The target was a bacterial protein of the YbhB/YbcL family, which resembles Raf kinase inhibitor protein. Its binding site consisted mostly of loops rich in proline, glycine and aspartate, beside strands bearing aromatic side chains.

Target sequence: MQTIPIEHRHTDVGGKNQSPPLQWTDPPGPTKTFALVCVDPDAPGGDFVHWVVYNLPAETRRLDGGLSREPTLANGSSQGKNDFDQIGYDGPAPPPGKPHHYIFRLYALDTKLNLPAEATREQLEKAMQGHIVGQAELVGVYEHKE

The starting design was a helical minibinder of 64 residues: MSAREKLLKFMKKNGISPYFLKYLEYEGVPPEELTDKEEILKLYELFMKGDYEKIEEIIKKKKQ

Folding the sequences together gives this model.
Amino acid sequence: MQTIPIEHRHTDVGGKNQSPPLQWTDPPGPTKTFALVCVDPDAPGGDFVHWVVYNLPAETRRLDGGLSREPTLANGSSQGKNDFDQIGYDGPAPPPGKPHHYIFRLYALDTKLNLPAEATREQLEKAMQGHIVGQAELVGVYEHKE
Amino acid sequence: MSAREKLLKFMKKNGISPYFLKYLEYEGVPPEELTDKEEILKLYELFMKGDYEKIEEIIKKKKQ
């Protein structure tokens, strides 16, 4: 479990608000696409969504840091709406007082999802039902002091 | 511009965290009921201090 680097924290806490780079190993054989969600489950109002990505091509094994905020990325994947009411990634900006966990969960899916651009986490999770053939997670931590 | 859009613009201008808005929704307070800007700022100050009990007390009084 790693502290979220300052480059990937929200500007509200002195960061640069850039998406982190990610990489993964070979998925299960029937994989057709990936989806990725970043969620803070420690937020006072329940799960707080930081990033929604879907329809990543099956050959994808990494994401570079600092991705654009466009609804459709250069590789043809889509980005959804996060709980900052923005498209793409927004970094940690928790209220002070305790550490928050930021769970990056990757799903390998056996289908391309029929979702519009700018889908919410809830819409993505509903569309994924019955199609998940693998998953992995990476957890970061950050506490806003003061 | 809708009331919700005006609230979001006000919040962004004043550096109010989206964590607060989602917390208020969790407590059953829709954005449209948040019309008093000075009250919003006072509630946010409590939120940032972690005084959720006080916020809940204030919300409970308004719902009656």

All structures and binding outcomes here were computed, and none was measured. Each trial changed the parent, meaning the best design so far.

Trial 1 made Y19W/Y23D/Y26E in helix 2. The binder's Tyr19 lay among target Ala43, Phe48, Ala93, Pro94 and Pro95, hydrogen bonding to Asp40 and His50. Its Tyr23 touched target Pro44 and Gly45, and its Tyr26 also met Gly45. In this variant, the binder's predicted hold was far weaker. It could not be placed reliably, perhaps because tryptophan fitted poorly or the acids stripped aromatic cover from the loop.

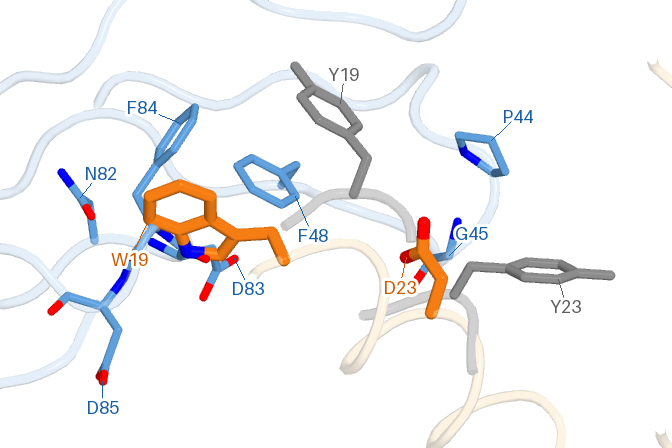
Y19W/Y23D laid onto the parent's pose near target Pro44, Gly45 and Phe48, with old side chains gray, new ones orange and target residues blue. Here and below, any dashes link polar atoms that lie close in one sampled model; the discussion ignores those that don't recur across predictions.

Trial 2 made P18M/K37P/I59V. The binder's Pro18, in helix 2, rested against target Phe48 and Phe84, while its Lys37 and Ile59 had no steady contact. This variant was predicted to bind far better, and became the parent. Met18 met the same rings, which its longer, flexible side chain may have fitted more closely, though the other changes could have helped through the fold.

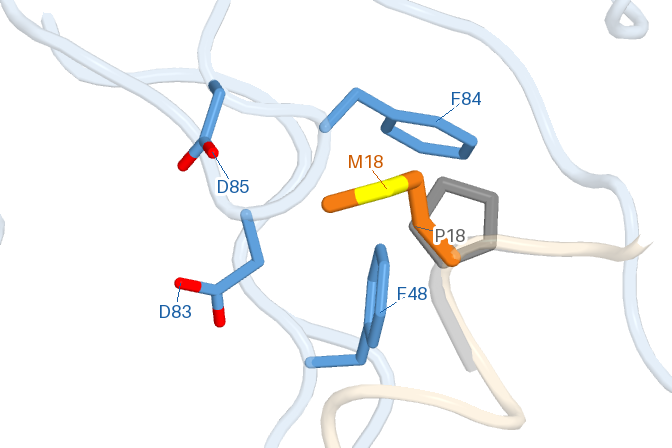
P18M beside target Phe48 and Phe84.

Trial 3 made K22H/Y26K/K42E. The binder's Lys22, in helix 2, touched target Phe48 and formed a salt bridge with Asp83. Its Tyr26 met target Gly45, and its Lys42 lay off the interface. With these changes in place, predicted binding was stronger, and all were kept. His22 touched target Gly45 and Phe48 and hydrogen bonded to the backbone of Gly46 and Asp47. Binder Lys26 still reached Gly45, though Tyr23 no longer did. The backbone bonds plausibly outweighed the lost salt bridge.

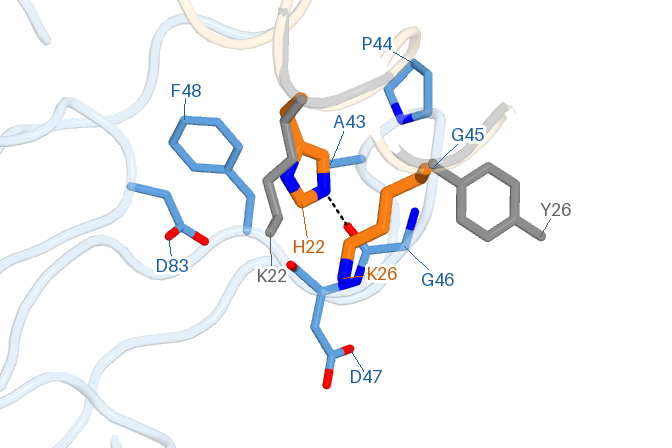
K22H/Y26K near target Gly45, Gly46, Asp47 and Asp83.

Trial 4 made Y19F/Y23F/M48S. The binder's Tyr19 bonded to target Asp40 and His50, while its Tyr23 and Met48 touched target Pro44 and Pro96, respectively. The changes sharply decreased predicted affinity, and no dependable pose emerged. Phenylalanine lacks the hydroxyl that tyrosine uses for hydrogen bonding, a likely cost at position 19, and serine offers little nonpolar surface.

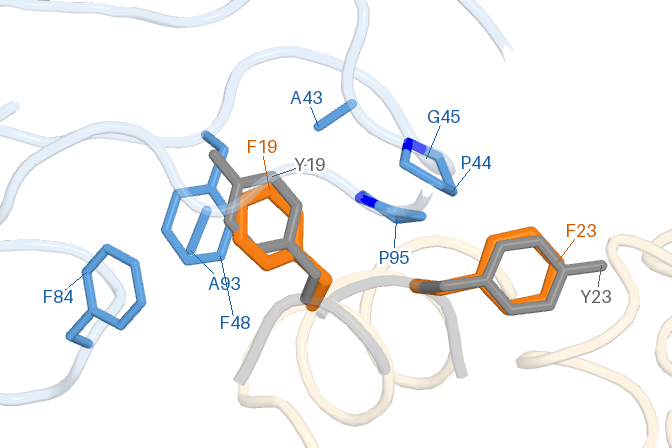
Y19F/Y23F near target Pro44, Phe48 and Pro95.

Trial 5 made Y19L/F47W/Y52F. Besides Tyr19 in its pocket, this altered the binder's Phe47 (helix 3), against target Pro44 and Pro95, and its Tyr52 (helix 4), against Pro44. The modelled hold was far weaker, and the placement uncertain. Losing both ring and hydroxyl at position 19 was a probable contributor.

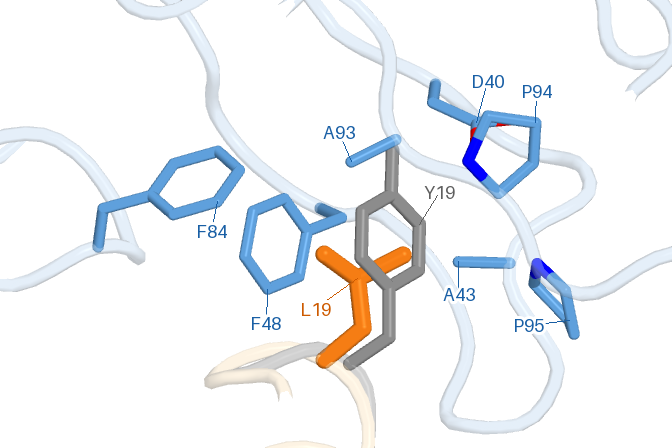
Y19L among target Asp40, Phe48 and Pro94.

Trial 6 made R4N/S17F/M18Y. The parent's Arg4, in helix 1, formed a salt bridge with target Asp85. Its Ser17 grazed target Ala93, and its Met18 met target Phe48 and Phe84. The variant was predicted to bind worse. Tyr18 kept those partners, but Asn4 and Phe17 had no steady ones. New contacts elsewhere, including binder Ile16 against target Ala93, apparently could not offset the missing salt bridge or the bulkier rings.

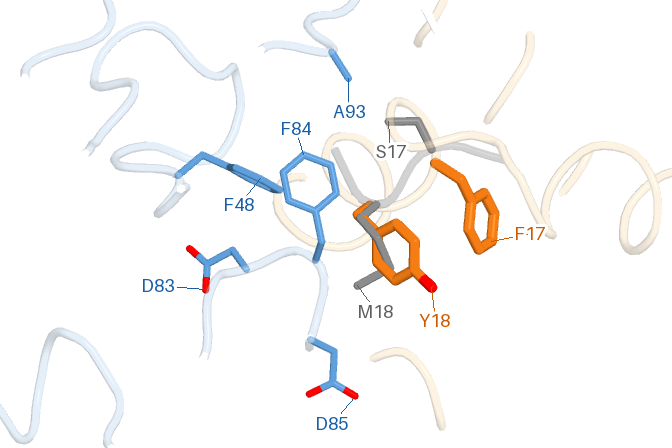
S17F/M18Y near target Phe48, Phe84 and Ala93.

Trial 7 made L24V/E33H/L43M, in helix 2, a loop and helix 3, where none of the old residues steadily touched the target. With these in place, computed binding was stronger, and the variant became the parent. The new residues also lay off the interface, so their contacts did not explain the gain. In this parent, Met18 lay against target Phe84 and Asp85, and Tyr19 kept its hydrogen bond to target His50 but not Asp40.

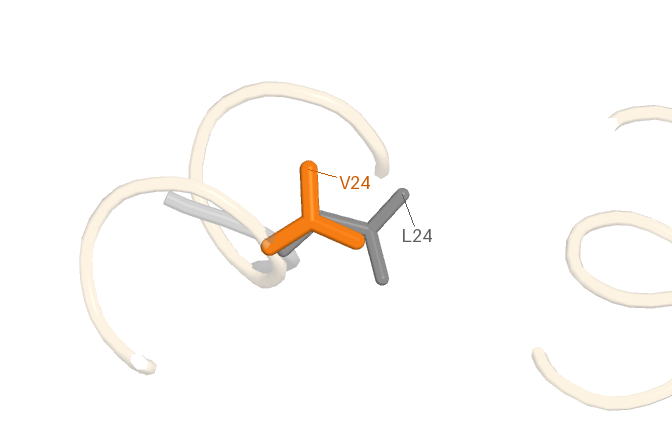
L24V, with no target residue near enough to draw.

Trial 8 made H22K/E39V/E53K. The binder's His22 bonded to the backbone of target Gly46 and Asp47, while neither glutamate had a steady target partner. The changes decreased predicted affinity. Lys22 regained the salt bridge to target Asp83 and kept the Asp47 bond, but lost Gly45 and Gly46, suggesting that histidine suited this loop better.

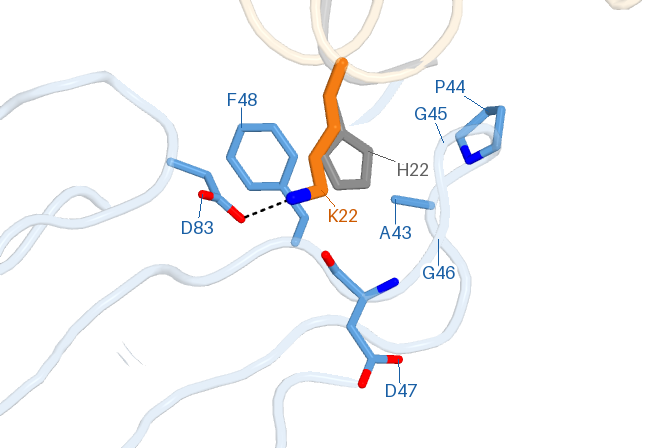
H22K near target Gly46, Asp47 and Asp83.

Trial 9 made R4Q/M18F/Y19F. The binder's Arg4 and Met18 engaged the target's Phe84 and Asp85 patch, and its Tyr19 bonded to target His50. The expected hold was far weaker, with no trustworthy pose. The missing hydroxyl was again a suspect, as was the lost charge.

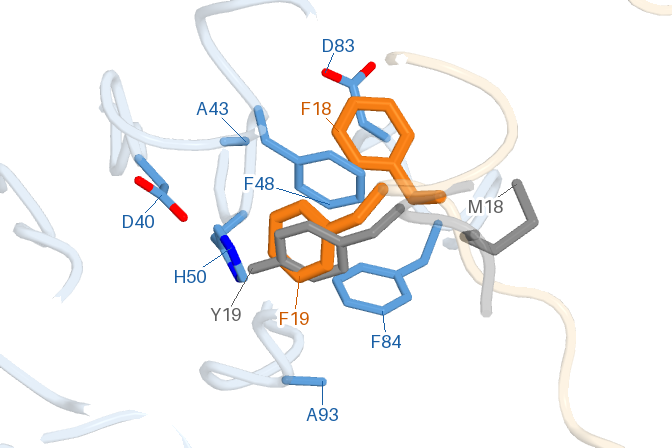
M18F/Y19F laid onto the parent's pose near target Phe48, His50 and Phe84.

Trial 10 made R4E/F47L/M48R. The binder's Arg4 paired with target Asp85, while its Phe47 and Met48 together covered target Pro44, Pro95 and Pro96. Here the prediction was much worse binding. Glu4 lost the salt bridge and Leu47 lost Pro95, although Arg48 kept Pro96 and paired with target Glu146. That pair, and new contacts from binder Ser17, seemingly did not repay the losses.

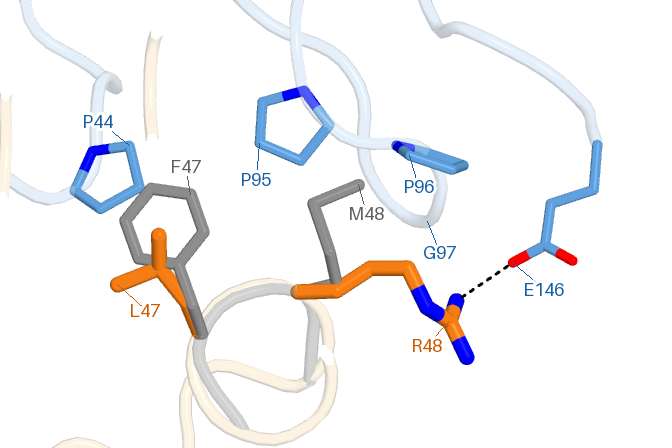
F47L/M48R near target Pro44, Pro95, Pro96 and Glu146, with the parent laid onto the new pose.

Trial 11 made M18H/Y19I/F47W. The binder's Met18 touched target Phe84 and Asp85, its Tyr19 filled the pocket, and its Phe47 met target Pro44 and Pro95. With these changes, modelled binding was far weaker, and the pose was unresolved. Short, branched isoleucine probably could not replace tyrosine's reach toward target His50.

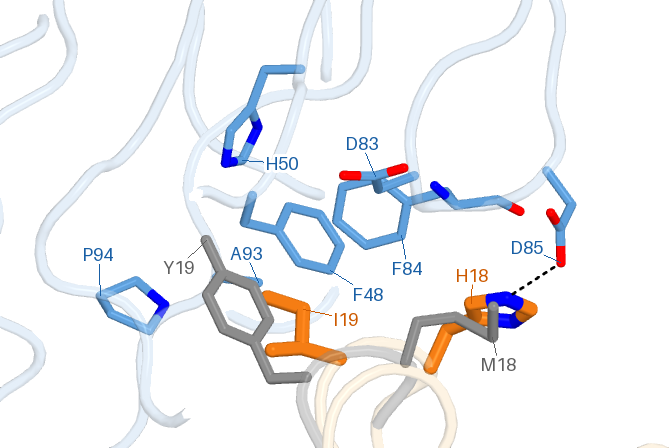
M18H/Y19I near target Phe48, His50 and Phe84.

Trial 12 made R4V/M18L/Y23F. The binder's Arg4 and Met18 both reached target Asp85, and its Tyr23 lay on target Pro44. Predicted affinity fell steeply. Val4 had no steady contact, Leu18 touched only target Phe84, and Phe23 covered target Pro44 and Gly45. Letting go of Asp85 was a plausible cause, though Tyr23's hydroxyl may also have mattered.

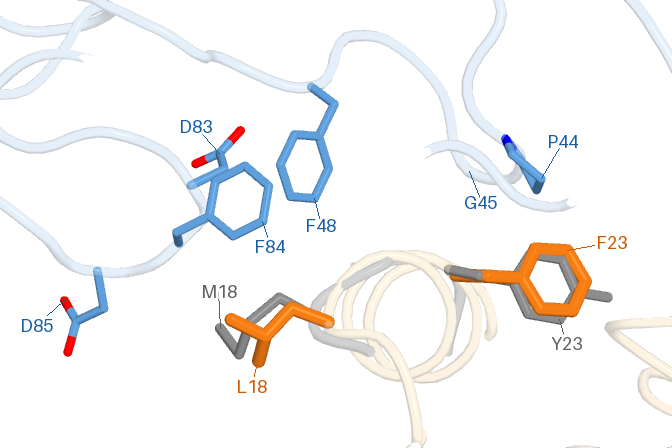
M18L/Y23F near target Pro44, Gly45, Phe84 and Asp85.

Trial 13 made R4I/L8F/F47I. Target Asp85 paired with the binder's Arg4 and brushed its Leu8, while target Pro44 and Pro95 met its Phe47. The computed hold was far weaker. The salt bridge vanished, Phe8 still only brushed Asp85, and Ile47 kept just Pro44. Binder Tyr19 also lost its hydrogen bond, and Met48 and Tyr52 lost proline contacts, suggesting a wider loosening.

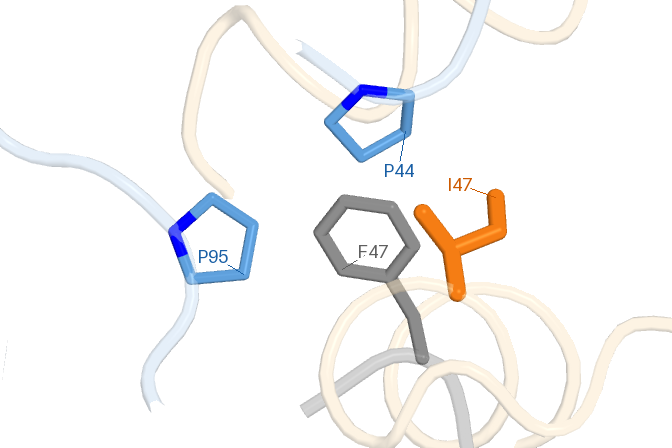
F47I beside target Pro44 and Pro95.

Trial 14 made H22K/E27L/M43L. Of these binder positions, only His22 steadily touched the target, from Gly45 to Phe48. The variant was expected to bind worse. Lys22 paired with target Asp83 but made no backbone bonds. This echoed trial 8, although undoing L43M may have contributed.

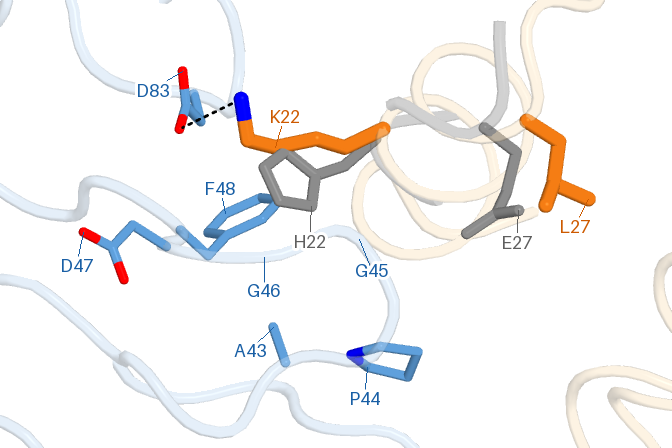
H22K/E27L with target Gly46, Asp47, Phe48 and Asp83.

Trial 15 made Y19W/H22I/Y23S. The old residues engaged the target's His50 pocket, glycine loop and Pro44, respectively. With these replaced, predicted binding was far weaker than the parent's. No reliable arrangement was found, perhaps because neighbouring anchors on helix 2 went together.

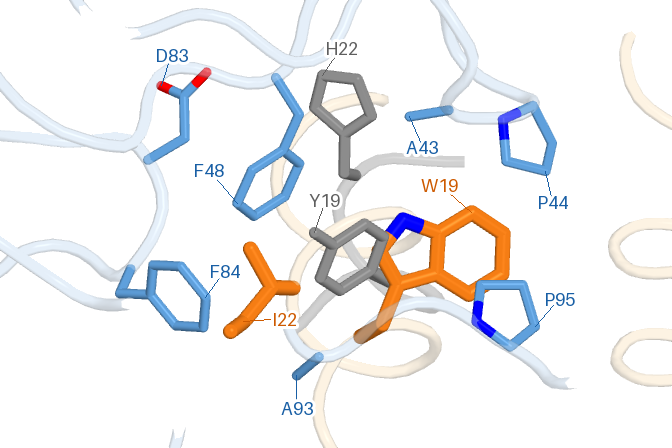
Y19W/H22I near target Pro44, Phe48 and Pro95.

Trial 16 made R4Q/Y19I/H22I, at binder positions that bonded to the target's Asp85, His50 and loop backbone, respectively. The changes greatly decreased modelled affinity and left the pose in doubt. Isoleucine side chains cannot hydrogen bond and glutamine is uncharged, so lost polar contacts were a likely reason.

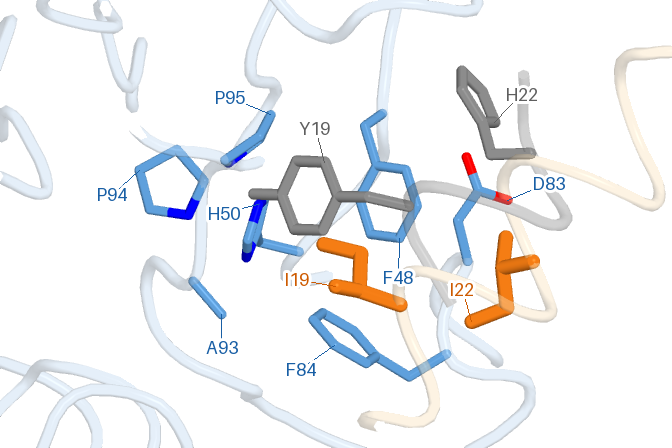
Y19I/H22I near target Phe48, His50 and Asp83.

Trial 17 made M18F/Y23D/F47L. The binder's Met18 lay on target Phe84 and Asp85, and its Tyr23 and Phe47 shared target Pro44. The variant was predicted to bind far worse and could not be positioned with confidence. Keeping Tyr19 was therefore not enough, possibly because Pro44 also needed aromatic cover.

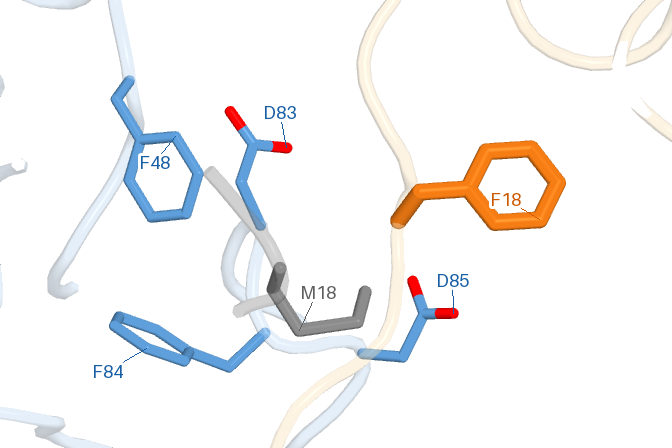
M18F laid onto the parent's pose near target Phe48, Phe84 and Asp85.

Trial 18 made Y19F/H22Y/Y23L, where the parent engaged the target's His50, glycine loop and Pro44. The predicted hold was far weaker, with no settled pose. This again fitted a role for Tyr19's hydroxyl, without isolating it.

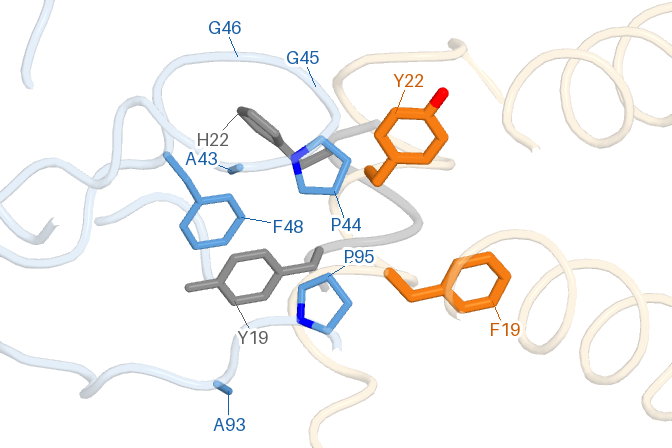
Y19F/H22Y near target Gly45, Gly46 and Phe48.

The best design overall came from trial 7 and was predicted to bind far better than the start, with a confidently modelled interface. It carried P18M/K22H/L24V/Y26K/E33H/K37P/K42E/L43M/I59V.

Final sequence: MSAREKLLKFMKKNGISMYFLHYVEKEGVPPEHLTDPEEILEMYELFMKGDYEKIEEIVKKKKQ

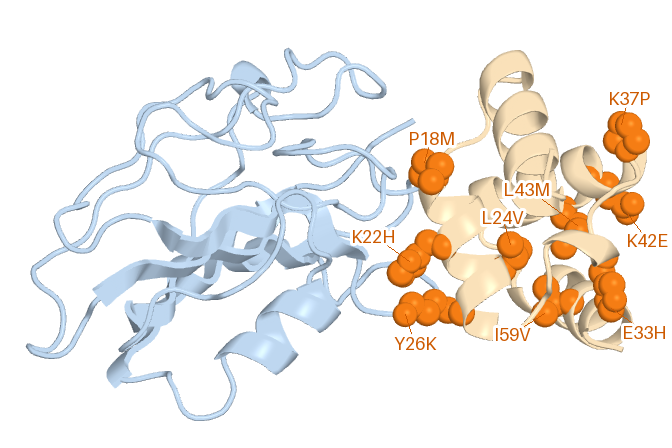
The final complex, with the target pale blue, the binder pale orange and side chains that differ from the start as orange spheres.

Because changes always came in groups, the preference at each position remained an inference. The predictions favored tyrosine at binder position 19, with its ring among target Ala43, Phe48 and Ala93 to Pro95 and a hydrogen bond to His50. Around it, they favored the binder's His22 for the backbone of target Gly46 and Asp47, its flexible Met18 against target Phe84, and its positive Arg4 opposite target Asp85. The target's Pro44, Pro95 and Pro96 seemed best served by broad nonpolar surfaces, supplied by the binder's Tyr23, Phe47, Met48 and Tyr52, while position 26 tolerated lysine.

The predictions disfavored every variant that replaced the binder's Tyr19, even with phenylalanine, removed its Arg4, returned position 22 to lysine or shrank the side chains covering the prolines. Salt bridges to target Asp83 or Glu146 did not rescue variants that gave up backbone bonds or close packing.